Student: The target is the HicA toxin of an Actinomycetes toxin-antitoxin system: MDKDLRKVLEEAERQGFSVKRTRKGHYQVRNAENVVVAVFSGTASDHRSLRNGIAQLKRAGFIWR

The starting binder is a nanobody: EVQLLESGGGEVQPGGSLRLSCAASGFTFSSYFMSWYRQAPGKQREWVSIILDNGITFYAESVKGRFTISRDNAKNTLYLQMSSLRAEDTAVYYCARSKKGLNYKKPSSYDYWGQGTLVTVKP

Computed backbone of the complex, before any changes:
Amino acid sequence: MDKDLRKVLEEAERQGFSVKRTRKGHYQVRNAENVVVAVFSGTASDHRSLRNGIAQLKRAGFIWR
Amino acid sequence: EVQLLESGGGEVQPGGSLRLSCAASGFTFSSYFMSWYRQAPGKQREWVSIILDNGITFYAESVKGRFTISRDNAKNTLYLQMSSLRAEDTAVYYCARSKKGLNYKKPSSYDYWGQGTLVTVKP
């Protein structure tokens, strides 16, 4: 797992979101109501893909820098 | 039992300052995200600011640069330093404890609320 992606997902878990890896290697982030609020690629070497996933999380209440 | 008690409200002239406090008890204060909300007469409760357990802060655009949220974990107390106060800041101010993993801008994301403290900015 990419270091930057790991940091984002670890912080999301600290803020009470849950992370599950899908069979296709993506990471689904769910809120406390079990609603999927963001999806990240498991090969997130593309900074645009990571930025988009962070934006999805922020709309759901994730606080990031 | 969880309790939140706001204090420090009062009347102030435009441009003035007030410091609100929220005394917390009945839970591990340092482990929770805490917010200030406010409710002006005839309006819905409005999110003002949040502070995370690690001290990171975030503000509503309408108060950014004028209000400072802080916490003292040793005293189990949340603060809101308000400055450059305006008439539109007149409201009852509430502190609230966040439920994890939810949108902090929605009141339904909070499981405990104080009774509120009134701030009146004179016209």

Where do they meet?

Tutor: The target site spans helical Arg14, Gln15 and Lys58 to Ala60, and loop residues including Ala32, Glu33, Gly61 and Ile63. The binder's CDR1 sets Phe33 against Gln15, CDR2 meets Arg14 and Ile63, and CDR3 reaches Gln15 and the loops. Numbering is sequential along each chain, with no antibody scheme. The structures, and whether binding rises or falls, are computed predictions that no measurement has confirmed.

Student: What does the binder replacement G101T do?

Tutor: Gly101 in CDR3 forms backbone-to-backbone hydrogen bonds with target Gln15 and Ala32. Threonine is predicted to impair binding severely. No reliable pose emerges, but a side chain here probably prevents the backbones from approaching so closely. The starting design remains the baseline, the best so far, on which each candidate is built.

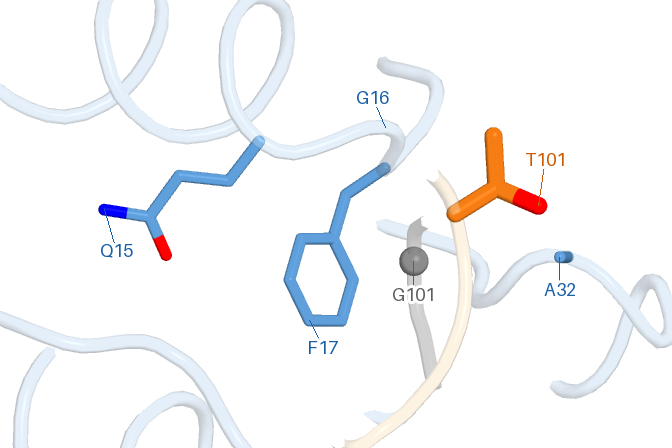
G101T is overlaid on the baseline pose by target Gln15, Gly16, Phe17 and Ala32, with the old residue gray, the new orange and the target blue. These views use one predicted model apiece and draw its polar contacts as dashes; the text counts only contacts that most of the models share.

Student: And N103E/Y104Q, further along that loop?

Tutor: Binder Asn103 grazes target Arg59, Ala60 and Gly61, while Tyr104 rests on Gly61 and Ile63. The modelled interface deteriorates sharply, and the binder's placement becomes uncertain. Losing the aromatic ring may be responsible, though this candidate cannot separate the two replacements.

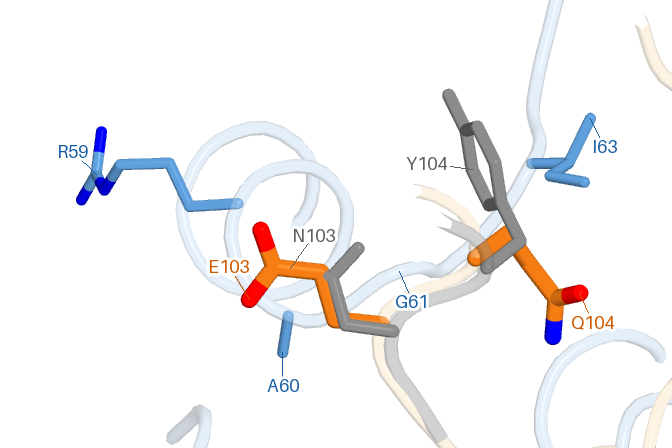
N103E/Y104Q is shown with target Arg59, Ala60, Gly61 and Ile63.

Student: What about L52I in CDR2?

Tutor: Leu52 lies against target Ile63. Predicted binding is essentially unchanged, so leucine stays. Isoleucine makes the same contact, presumably because it offers a nonpolar side chain of the same size.

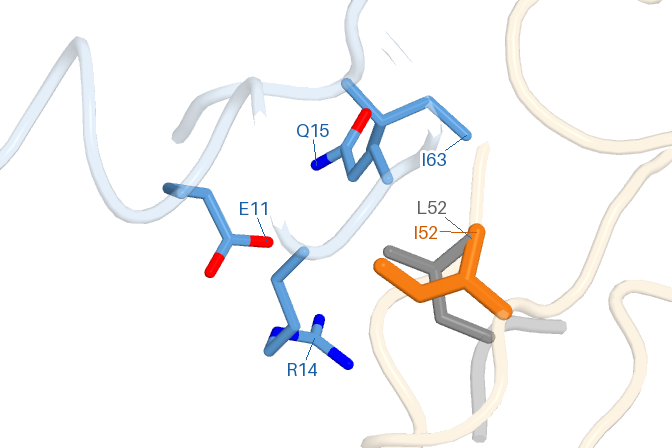
L52I appears beside target Glu11, Arg14, Gln15 and Ile63.

Student: How does Y104H fare?

Tutor: This replaces the tyrosine covering target Gly61 and Ile63. It is predicted to impair binding and is set aside. Its contacts cannot be assigned with confidence. Glycine leaves the target's backbone exposed to a flat ring, and the smaller, more polar histidine may cover it less well.

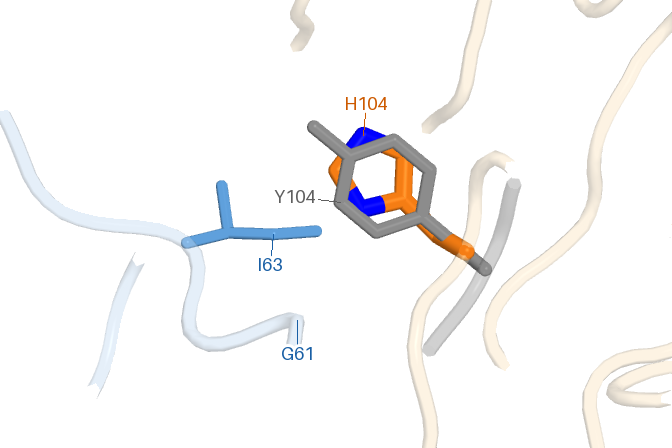
Y104H is shown with target Gly61 and Ile63.

Student: And Y104I at the same position?

Tutor: The same tyrosine contacts with target Gly61 and Ile63 are at stake. Here the modelled interface deteriorates greatly, leaving no dependable pose. Hydrophobicity alone seems insufficient. Since histidine costs less, a flat ring probably matters.

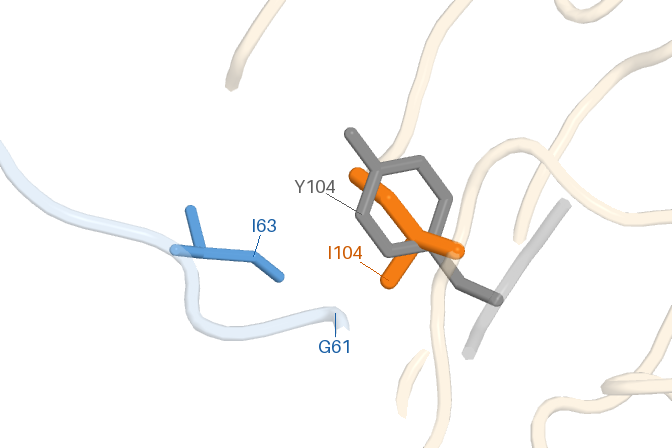
Y104I appears beside target Gly61 and Ile63.

Student: What happens with L52F?

Tutor: A ring replaces the leucine touching target Ile63. This is predicted to impair binding heavily. The resulting geometry is unclear, but given that isoleucine is tolerated, phenylalanine may be too bulky for this space.

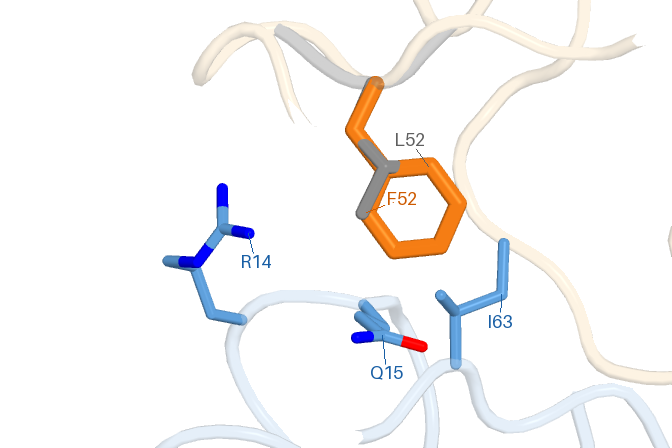
L52F is overlaid on the baseline pose by target Arg14, Gln15 and Ile63.

Student: What about N54Y?

Tutor: Asn54 in CDR2 leans against target Arg14. The modelled interface deteriorates markedly, with no trustworthy arrangement of the partners. Tyrosine can stack on arginine in general, but this position may lack the room or the angle for it.

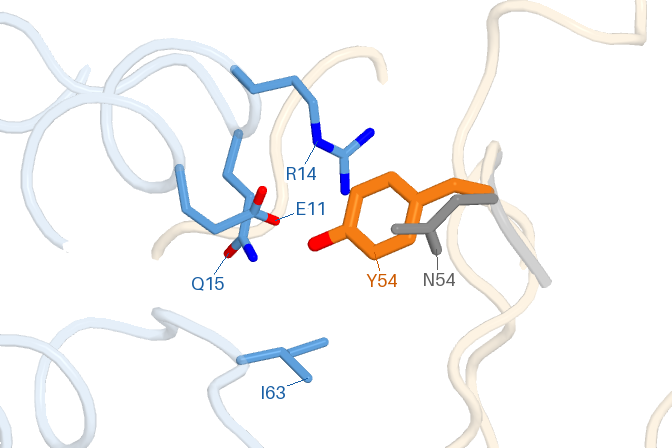
N54Y is overlaid on the baseline pose by target Glu11, Arg14, Gln15 and Ile63.

Student: Back in CDR3, what does G101N do?

Tutor: It replaces the glycine whose backbone bonds to target Gln15 and Ala32. Asparagine is predicted to impair binding severely, and the pose is unresolved. As with threonine, the likely trouble is having a side chain there at all, whether through crowding or through restricting the loop's shape.

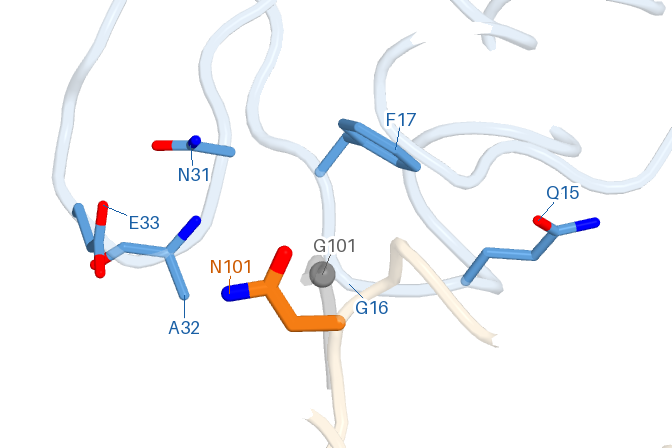
G101N is shown with target Gln15 to Phe17 and Asn31 to Glu33.

Student: How does L52W fare?

Tutor: It replaces the leucine against target Ile63. The modelled interface deteriorates drastically, and no pose is convincing. Like phenylalanine, tryptophan probably overfills the space.

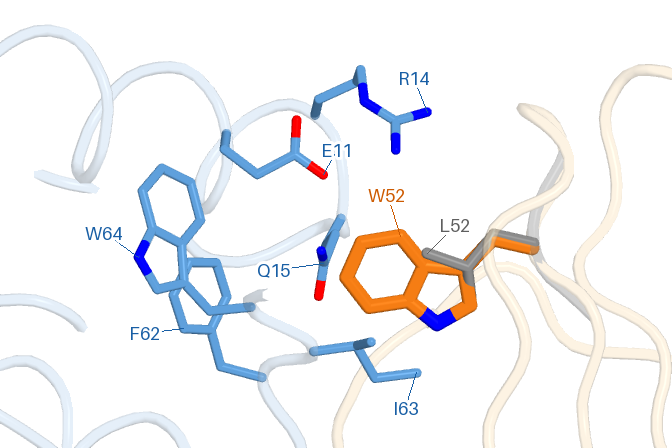
L52W is overlaid on the baseline pose by target Arg14, Gln15, Ile63 and Trp64.

Student: And N54D?

Tutor: Binder Asn54, resting on target Arg14, becomes an acid of similar size. The modelled interface holds about level, and the baseline keeps asparagine. Asp54 retains the contact and adds a salt bridge to Arg14, but it also sits near target Glu11. Attraction and repulsion may roughly cancel.

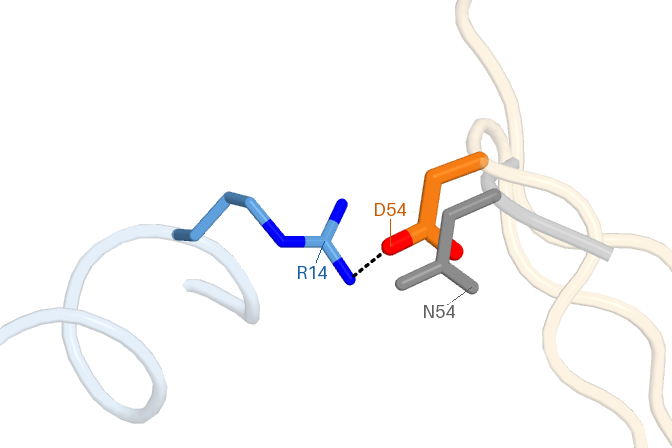
N54D appears beside target Arg14.

Student: What does K105R do?

Tutor: Lys105 in CDR3 has no consistent contact with the target. Arginine is predicted to improve binding greatly, and this candidate becomes the baseline. Arg105 donates a hydrogen bond to the backbone of target Arg59. The charge is unchanged, so the gain probably comes from arginine's longer reach and its broad hydrogen-bonding guanidinium group.

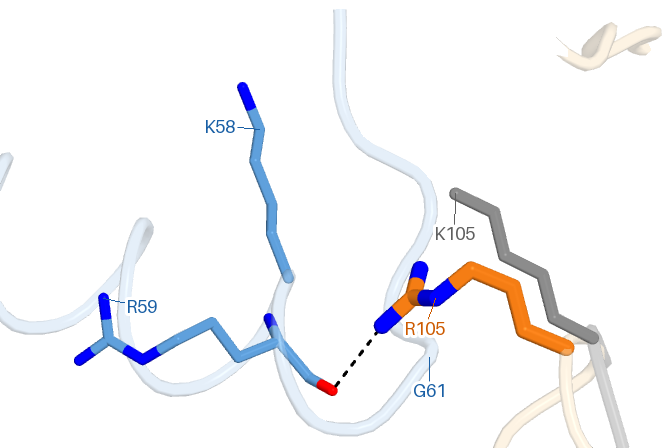
K105R is shown with target Lys58, Arg59 and Gly61.

Student: On that baseline, what about K100W/G101Y?

Tutor: Binder Lys100 only brushes target Arg14, Gln15, Gly16 and Ala32, while Gly101 makes the backbone bonds to Gln15 and Ala32. The pair is predicted to impair binding severely, and the binder cannot be placed reliably. Losing glycine could explain this alone, so little can be inferred about tryptophan at position 100.

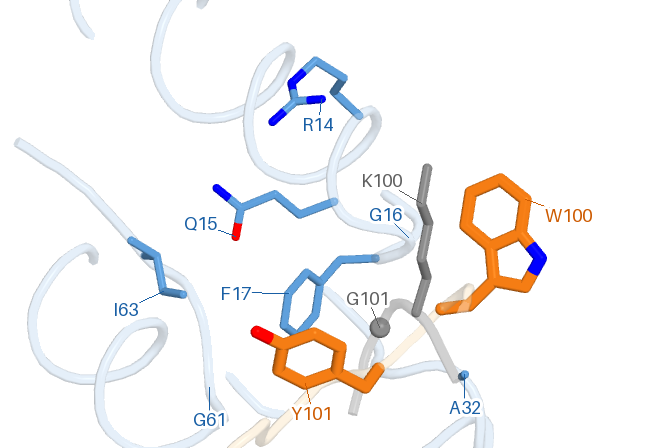
K100W/G101Y is overlaid on the baseline pose by target Arg14 to Phe17, Ala32, Gly61 and Ile63.

Student: How does L102G/R105W fare?

Tutor: Binder Leu102 lies across target Ala32 and Glu33, and Arg105 bonds to the backbone of target Arg59. The modelled interface deteriorates steeply, leaving the new contacts uncertain. Glycine removes a packing side chain and may loosen the loop, while tryptophan probably cannot reproduce arginine's bond. Either or both could be responsible.

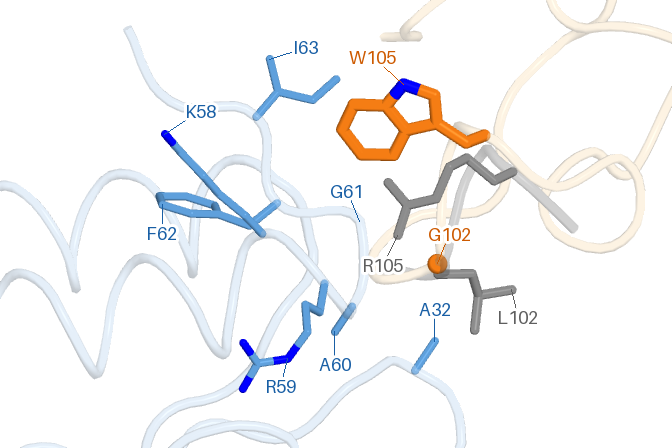
L102G/R105W is shown with target Ala32 and Lys58 to Ile63.

Student: What happens with N103D?

Tutor: In this baseline, Asn103 hydrogen-bonds to the backbone of target Arg59 and touches Ala60. Aspartate is predicted to improve binding and joins Arg105 in the baseline. It keeps the Ala60 contact but loses the hydrogen bond, and binder Phe58 eases off target Ile63, so the contacts do not explain the gain. A negative charge may suit the neighbourhood of target Lys58 and Arg59. The earlier glutamate here came with the loss of Tyr104, so it does not test that idea.

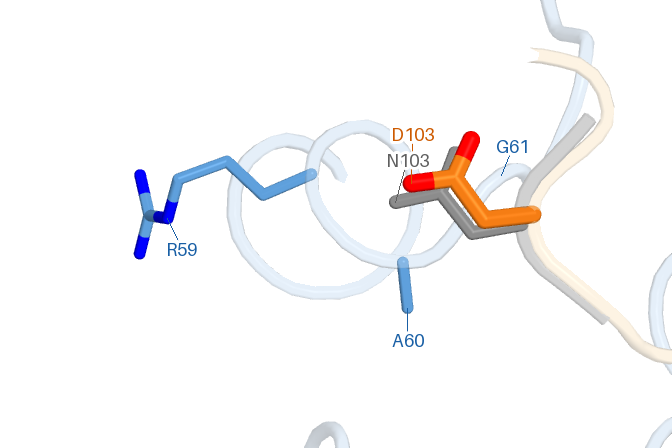
N103D appears beside target Arg59, Ala60 and Gly61.

Student: And D53R in CDR2?

Tutor: Asp53 forms a salt bridge with target Arg14. Reversing its charge is predicted to impair binding heavily, so aspartate stays. There is no reliable structure to inspect, but the replacement likely turns an attraction into repulsion between two arginines.

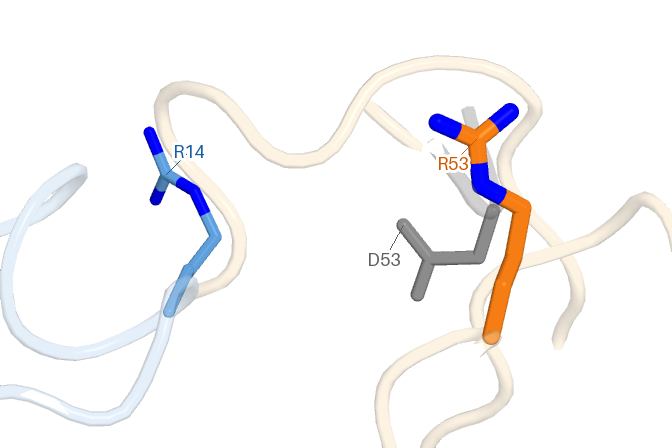
D53R is shown with target Arg14.

Student: What does L52T/F58V do?

Tutor: Binder Leu52 rests against target Ile63, which binder Phe58 now only skims. The modelled interface improves, and both replacements enter the baseline. Thr52 and Val58 each contact Ile63. Binder Phe33 and Ile56 also gain contact with it, and Ile56 reaches target Arg65. Smaller side chains may let this face settle closer around Ile63, though neither replacement can be credited alone.

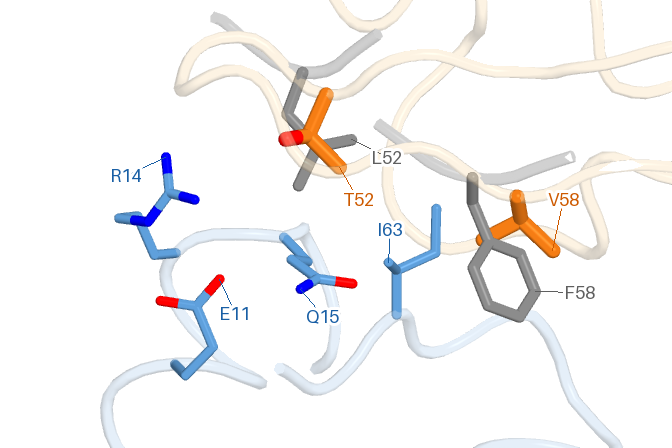
L52T/F58V appears beside target Glu11, Arg14, Gln15 and Ile63.

Student: What about K100E/G101E?

Tutor: Binder Lys100 still lightly touches target Arg14, Gln15, Gly16 and Ala32, and Gly101 keeps its backbone bonds to Gln15 and Ala32. With two glutamates, the modelled interface deteriorates sharply and has no settled pose. This fits a need for glycine at 101, although the added negative charge near target Glu33 could contribute.

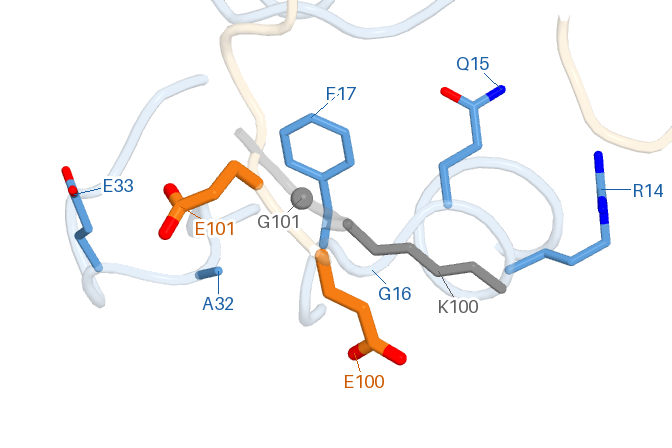
K100E/G101E is overlaid on the baseline pose by target Arg14 to Phe17, Ala32 and Glu33.

Student: Which design comes out best overall?

Tutor: The one carrying L52T/F58V/N103D/K105R, which has a confidently modelled interface and is predicted to bind far better than the start: EVQLLESGGGEVQPGGSLRLSCAASGFTFSSYFMSWYRQAPGKQREWVSIITDNGITVYAESVKGRFTISRDNAKNTLYLQMSSLRAEDTAVYYCARSKKGLDYRKPSSYDYWGQGTLVTVKP

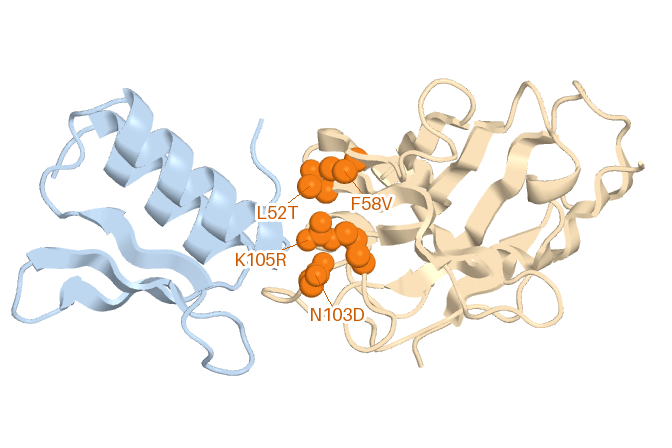
The whole final complex shows the target in pale blue, the binder in pale orange and the side chains that differ from the start as orange spheres.

Student: So what does this target want from a binder?

Tutor: In CDR3, the predictions favor glycine at 101 for backbone bonds to target Gln15 and Ala32, tyrosine at 104 over target Gly61 and Ile63, and arginine at 105, which in the final design bonds to the backbones of target Lys58 and Arg59. Aspartate suits 103, beside target Ala60, while binder Leu102 covers target Ala32 and Glu33.

In CDR2, they favor an acid at 53 facing target Arg14, and compact side chains at 52 and 58 that surround target Ile63 together with binder Phe33, Ile50 and Ile56. They argue against large rings at binder positions 52 and 54, a positive charge at 53, giving up the tyrosine at 104, and adding a side chain at 101.